A minibinder against Klebsiella tyrosine–tRNA ligase

The target was a portion of tyrosine–tRNA ligase from the Klebsiella/Raoultella group, the enzyme that attaches tyrosine to its tRNA.

Target sequence: MLAEQVTRLVHGEEGLVAAKRITESLFNGNLSDLSEADFEQLAQDGVPMIELEKEADLMQALVDSELQPSRGQARKTIASNAVTINGEKQSDPEYVFNDGDRLFGRYTLLRRGKKNYCLVCWK

Starting minibinder, 69 residues: SNPMAEALFSIHVEALGRRLIAEMRRRGRSTAELRRLHREAMEALDREDFRRAYDLTVRAIDIVLAAMQ

The two are predicted to dock like this:
Amino acid sequence: MLAEQVTRLVHGEEGLVAAKRITESLFNGNLSDLSEADFEQLAQDGVPMIELEKEADLMQALVDSELQPSRGQARKTIASNAVTINGEKQSDPEYVFNDGDRLFGRYTLLRRGKKNYCLVCWK
Amino acid sequence: SNPMAEALFSIHVEALGRRLIAEMRRRGRSTAELRRLHREAMEALDREDFRRAYDLTVRAIDIVLAAMQ
């Protein structure tokens, strides 16, 4: 009852201790220290997230994530080298995601410019 | 120098700050200090002062943890 009950309702001290560890790992740039559960925690904490089919292309992902208002704007933004996939720039507007883009087979972080992010959860 | 870690850190700090404020509000406690720390952390992120954002966030977590004792 003790640890398992507290873990299931991740709002108390254990949840904040975990948040402190995640904060430190991200600050230090140690993504390899994060588990799949840590990414799920980030999503629960309100990191912007959408679900997409694995066949989606990059332009669709930018529009569906609301990082861009239209495929036309998405194309321009990608071509201007202002979009990253998991921290790596992608300038091909026709880019289609592949398994190498999916952390734990499930997550991809999209970034437009400096401050606009969305986590994609692949169906 | 890890752009993905920086992006996730910024998102995490923003979300966590809101969660901390909500937790203190649920406990009927003043949120004024947490709101000030959160604003300062967001301003630090805007100028890419990640060390300061980190320090402020840890202070905010510790305030809430202490309130749980």

The site combined a helical face of the target, including Leu16, Thr23, Leu26 and Phe27, with nearby loops and strands bearing Leu109, Arg111 and Tyr117. The binder met it with its first and third helices. All structures and outcomes here were computed predictions, with nothing measured at the bench. Each round introduced mutations into the best binder so far, called the template.

Round 1. With tyrosine in place of Glu48, predicted binding resembled that of the template. Neither side chain made steady contact with the target from this binder loop, which probably explained the indifference. The starting design remained the template.

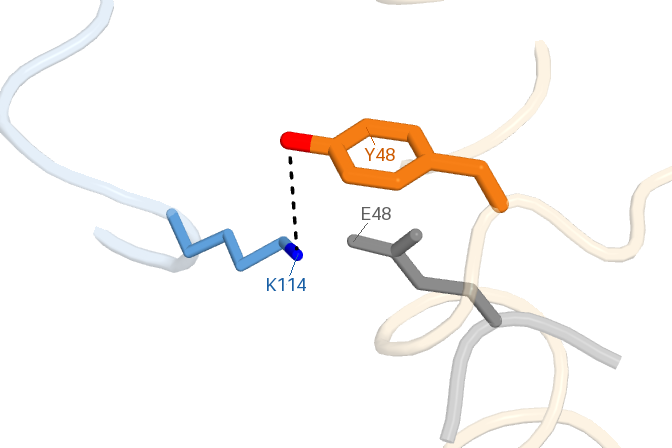
Tyrosine in place of Glu48, shown with target Lys114; the old side chain is gray, the new one orange and the target blue. In every panel, a dashed line is a polar contact in that particular model; the description keeps to bonds found in a majority of the models.

Round 2. The variant with phenylalanine in place of Tyr54, isoleucine in place of Thr57 and alanine in place of Met68 was modelled to be about as good a binder as the template, and was not kept. Phe54 still lay against target Thr23, Glu24 and Phe27, suggesting that the hydroxyl was dispensable. Ile57 only grazed target Thr23, and Ala68 gave up the methionine's contacts at no evident net cost.

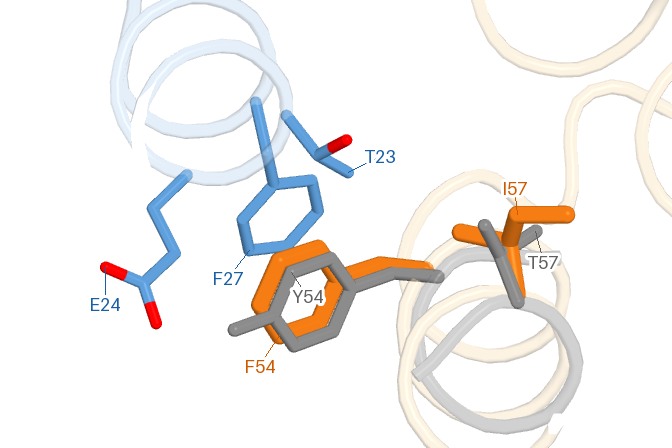
Phenylalanine in place of Tyr54 and isoleucine in place of Thr57, with target Thr23, Glu24 and Phe27.

Round 3. Here threonine in place of Ile11, valine in place of Leu16 and leucine in place of Phe50 were examined. Computed binding was essentially unaffected, and the template stood. Thr11 lost target Leu109 but kept Val47 and Tyr117, Val16 hardly reached target Ala19, and Leu50 still met target Phe27. Binder Ile61 picked up target Leu16 and Ala19, perhaps compensating.

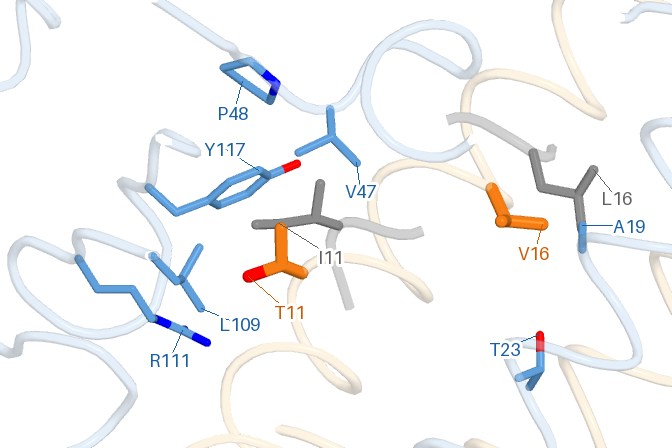
Threonine in place of Ile11 and valine in place of Leu16, with target Ala19, Val47, Leu109 and Tyr117.

Round 4. Following mutations that put aspartate in place of Leu8 and lysine in place of both His12 and Leu20, predicted binding was greatly reduced. No reliable pose emerged. In the template, Leu8 sat among target Leu26, Phe39 and Leu109, His12 hydrogen-bonded to target Thr23 amid nonpolar neighbours, and Leu20 touched target Leu16. Burying charges in such greasy surroundings was probably too costly.

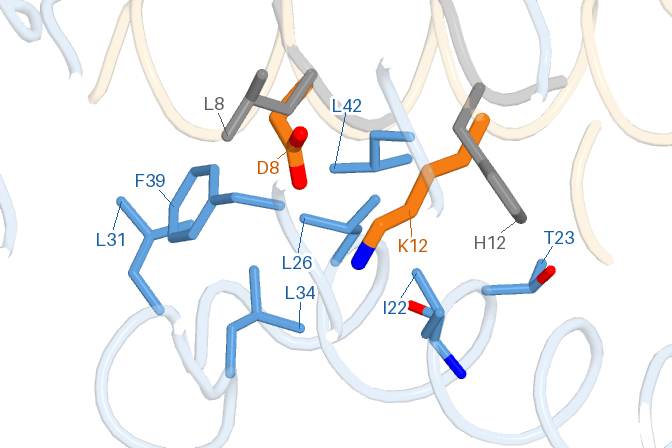
Lysine in place of His12 and aspartate in place of Leu8, laid onto the earlier pose beside target Thr23, Leu26 and Phe39.

Round 5. With alanine in place of Leu8, valine in place of Ile61 and leucine in place of Gln69, binding was expected to weaken. Ala8 reached target Leu26 but no longer Phe39 or Leu109. Val61 kept target Lys20 and added Leu16, while binder position 69 stayed marginal, so the underfilled hydrophobic patch seemed the likeliest cause.

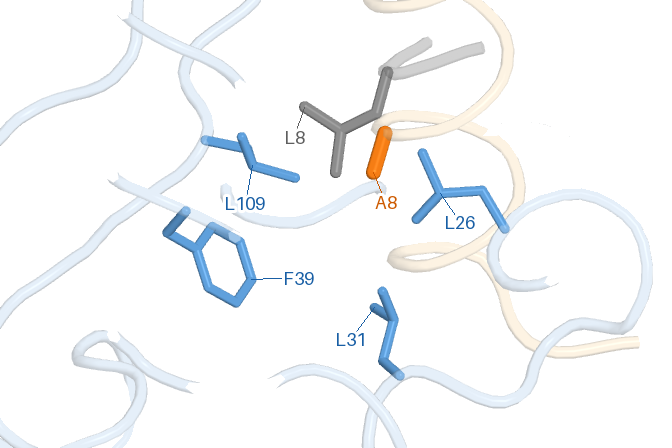
Alanine in place of Leu8, with target Leu26, Leu31, Phe39 and Leu109.

Round 6. With threonine in place of Ala7, alanine in place of Arg18 and tyrosine in place of Phe50, computed binding was close to that of the template, which was retained. Thr7 leaned on target Leu109 and hydrogen-bonded to Arg111, both of which alanine had only brushed. Ala18 made no steady contact, and Tyr50 stayed on target Phe27. The new hydrogen bond brought no apparent net benefit.

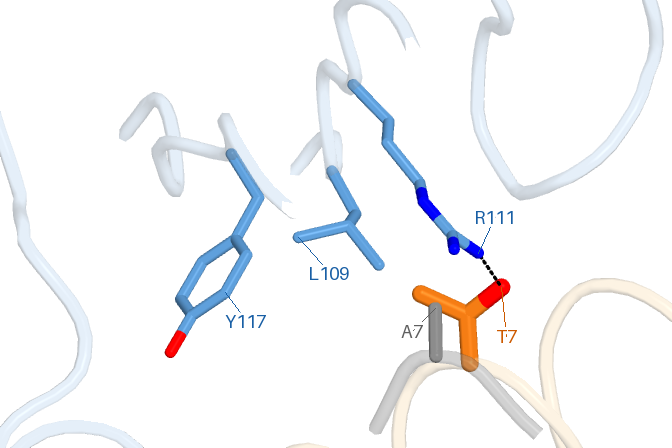
Threonine in place of Ala7, with target Leu109, Arg111 and Tyr117.

Round 7. The variant with methionine in place of Leu8, tryptophan in place of Phe9 and glutamine in place of Glu23 was predicted to be a worse binder than the template. Met8 added target Leu42, Trp9 added a hydrogen bond to the backbone of target Thr23, and Gln23 skimmed target Leu16. These extra contacts did not explain the decline.

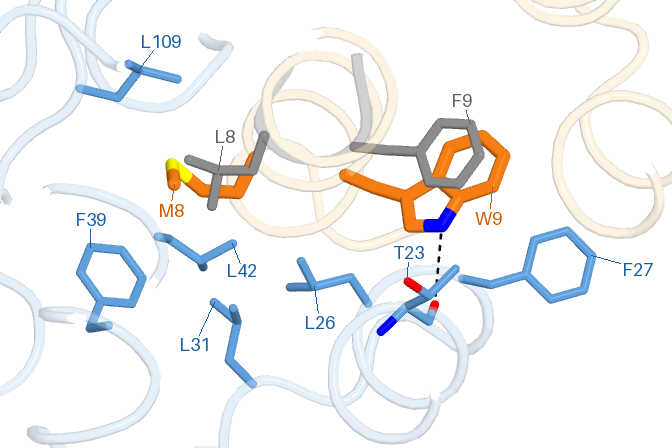
Methionine in place of Leu8 and tryptophan in place of Phe9, with target Thr23, Leu26, Phe27 and Leu42.

Round 8. Here proline in place of Ala15 was examined, and modelled binding was enhanced by it. The ring rested on target Asp45 and Gly46, which alanine had scarcely reached. Proline usually strains a helix, but closer packing may have outweighed that in this background. This variant became the template.

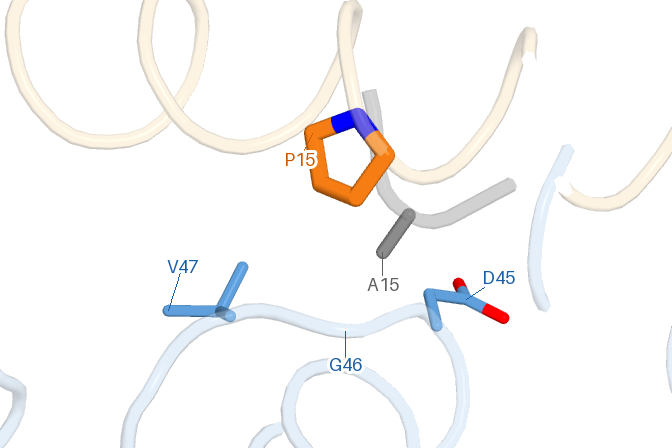
Proline in place of Ala15, with target Asp45, Gly46 and Val47.

Round 9. After tyrosine was put in place of both Met4 and Phe9, and lysine in place of Ile61, predicted binding fell sharply. The variant could not be placed with confidence. In the template, Met4 lay against target Leu31, Asn86 and Leu103, Phe9 against target Thr23, Leu26 and Phe27, and Ile61 against target Lys20. Crowding, buried hydroxyls or repulsion between lysines could each have contributed.

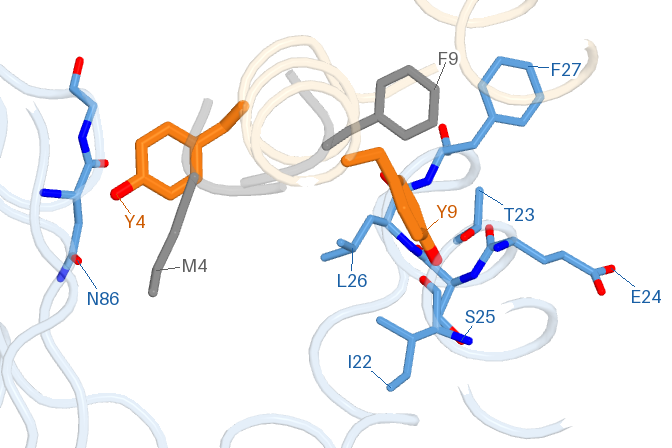
Tyrosine in place of Met4 and Phe9, laid onto the earlier pose beside target Leu26, Phe27 and Asn86.

Round 10. With leucine in place of Ala7, tryptophan in place of Ile61 and glutamate in place of Asp62, binding was expected to decline. Leu7 met target Leu109 and Arg111, and Trp61 spread over target Leu16, Val17 and Lys20. However, Glu62 lost the aspartate's salt bridge to target Lys20, and binder Phe50 and Val64 lost their packing. The bulky indole may have unsettled the third helix.

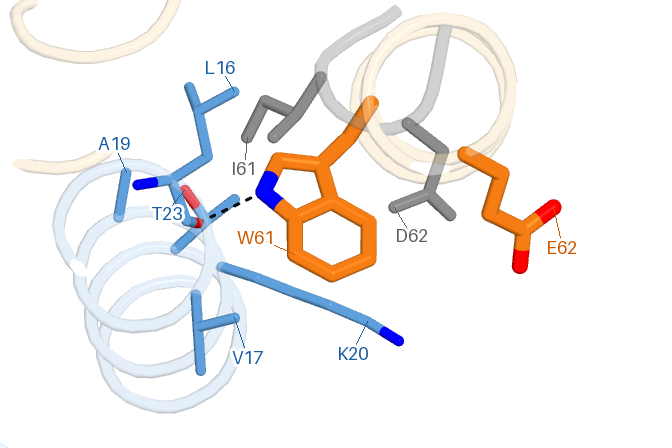
Tryptophan in place of Ile61 and glutamate in place of Asp62, with target Leu16, Val17 and Lys20.

Round 11. With leucine in place of Met4, arginine in place of Ala7 and histidine in place of Tyr54, computed binding trailed that of the template. Leu4 kept the methionine's partners, while His54 lost target Thr23 and gained a hydrogen bond to target Glu24. Arg7 brought a positive charge close to target Arg111, a plausible penalty, though not one tested alone.

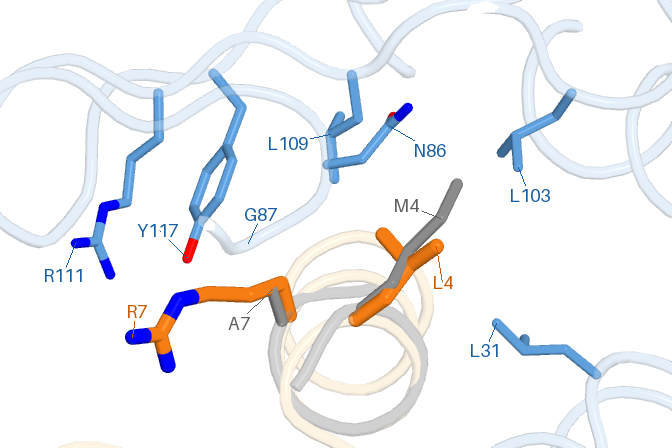
Leucine in place of Met4 and arginine in place of Ala7, with target Leu31, Asn86 and Arg111.

Round 12. The variant with glutamate in place of Ala7, alanine in place of Leu56 and arginine in place of Leu65 was predicted to be a better binder than the template. Where alanine had made only glancing contact, Glu7 formed a salt bridge with target Arg111 and a hydrogen bond to Thr84. Arg65 kept the leucine's contact with target Leu16 and paired with Glu13, although it also approached the like charge of Lys20. Binder position 56 stayed off the interface. The new charge pairs probably helped, and all three mutations were carried forward.

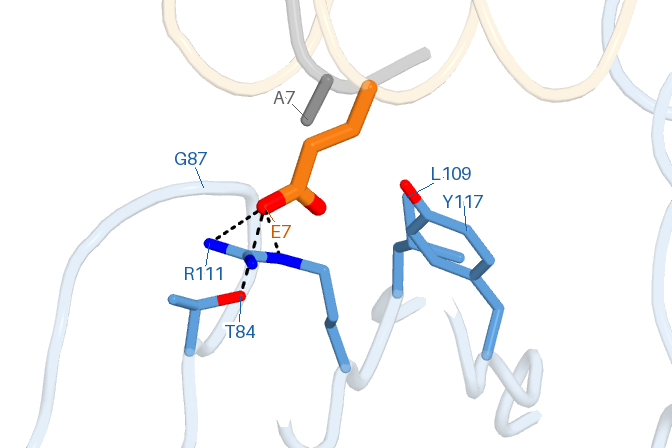
Glutamate in place of Ala7, with target Thr84, Gly87, Arg111 and Tyr117.

Round 13. This round examined proline in place of Ser10 and alanine in place of Pro15, and computed binding was enhanced. Pro10 lost the serine's faint contact with target Tyr117, while the restored Ala15 lay on target Gly46 and Val47 instead of Asp45. Binder Ser1 now touched target Gly29, and binder Asn2 formed a backbone hydrogen bond with it. Moving the proline may have seated the first helix better. This variant became the template.

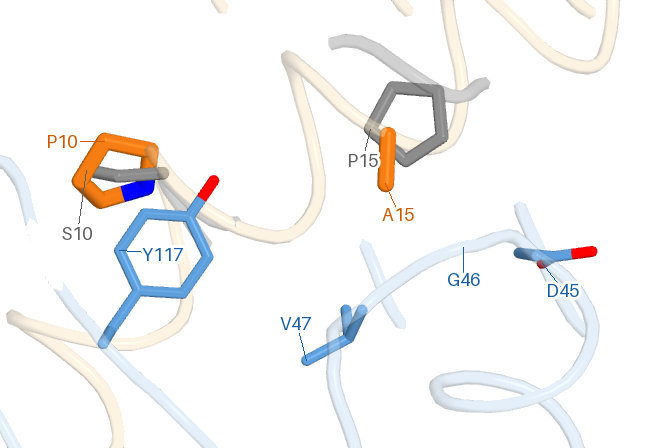
Alanine in place of Pro15 and proline in place of Ser10, with target Asp45, Gly46, Val47 and Tyr117.

Round 14. Following the introduction of aspartate in place of Arg18, predicted binding was reduced. Arginine had only grazed target Gly46, and aspartate made no steady contact, yet binder Ile11 lost target Val47 and the binder's first two residues let go of target Gly29. Aspartate's poor helix propensity, or repulsion from target Asp45, might have been responsible.

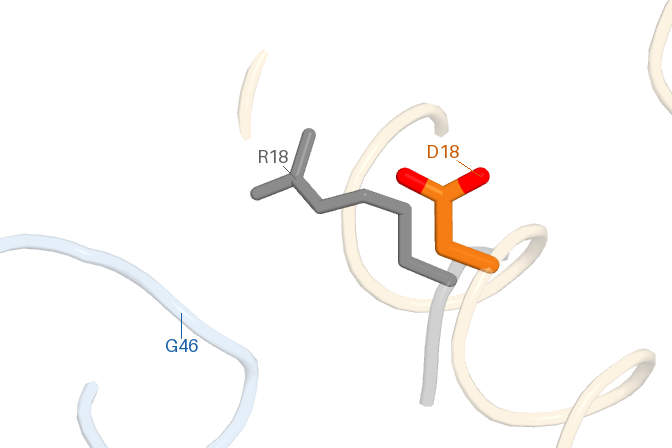
Aspartate in place of Arg18, with target Gly46.

Round 15. With methionine in place of Leu8 and tyrosine in place of Phe50, binding was expected to weaken. Met8 exchanged target Phe39 for Leu42, while Tyr50 kept target Phe27. Since Tyr50 had been tolerated in round 6, suspicion fell on methionine, whose flexible chain may have fitted less well than branched leucine.

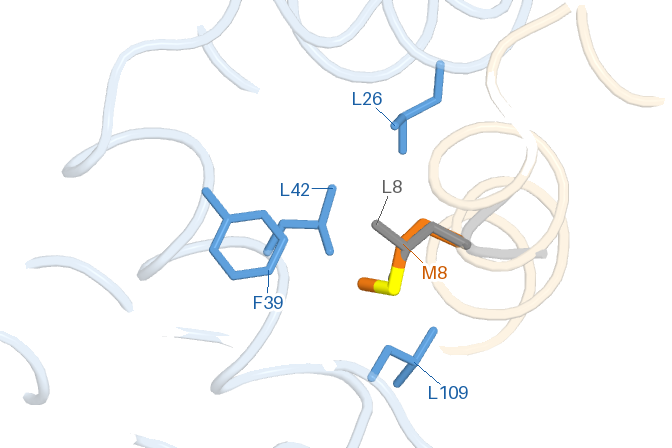
Methionine in place of Leu8, with target Leu26, Phe39, Leu42 and Leu109.

Round 16. With histidine in place of both Pro3 and Glu7, and lysine in place of Met68, modelled binding fell far behind that of the template. The pose shifted. His3 met target Lys114 instead of Gly87 and Glu88, His7 met target Lys115 and Tyr117 with no salt bridge to Arg111, and Lys68 found no steady partner. Losing holds at both ends of the chain probably dislodged the binder.

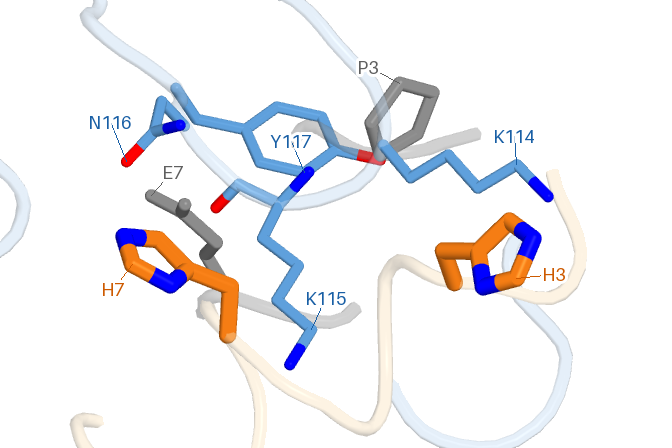
Histidine in place of Glu7 and Pro3, with the old binder laid onto the new pose beside target Lys114, Lys115 and Tyr117.

Round 17. The variant with glutamine in place of Glu7, methionine in place of Leu8 and leucine in place of Ile11 was predicted to be a poorer binder than the template. Gln7 kept the hydrogen bond to target Thr84 but lacked the charge to pair with Arg111. Met8 again reached target Leu42, and Leu11 lost target Leu109, so the missing salt bridge was only one possible cause.

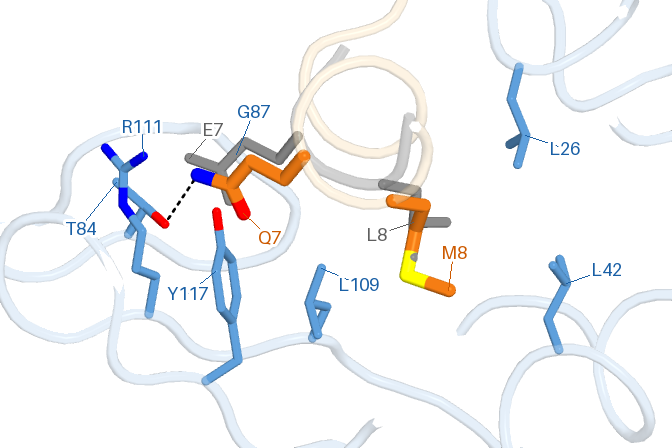
Glutamine in place of Glu7 and methionine in place of Leu8, with target Leu26, Leu42, Thr84 and Arg111.

The best design came from round 13 and was predicted to bind far better than the start, with a confidently modelled interface. It carried Glu7, Pro10, Ala56 and Arg65, position 15 having returned to alanine.

Final sequence: SNPMAEELFPIHVEALGRRLIAEMRRRGRSTAELRRLHREAMEALDREDFRRAYDATVRAIDIVRAAMQ

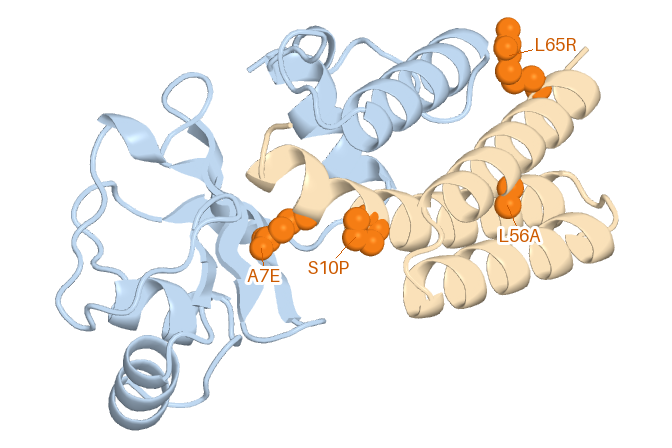
The final complex, with the target pale blue, the binder pale orange and side chains that differ from the start as orange spheres.

The predictions favored a first helix with a closely fitted, mostly nonpolar face: Met4 near target Leu31, Leu8 among target Leu26, Phe39 and Leu109, Phe9 on target Phe27, and His12 hydrogen-bonded to target Thr23. Every variant lacking Leu8 fared worse, although each carried other mutations too. On the third helix, the favored designs kept an aromatic ring at position 54 and a moderate aliphatic side chain at 61.

Around that core, the predictions favored complementary charges, with Glu7 facing target Arg111, Asp62 facing target Lys20 and Arg65 facing target Glu13, along with proline at binder position 10 paired with alanine at 15. They argued against aspartate at 18 and, on the evidence of combined mutations, against charge at 8 or 12, larger rings at 9, lysine or tryptophan at 61, and a positive side chain at 7.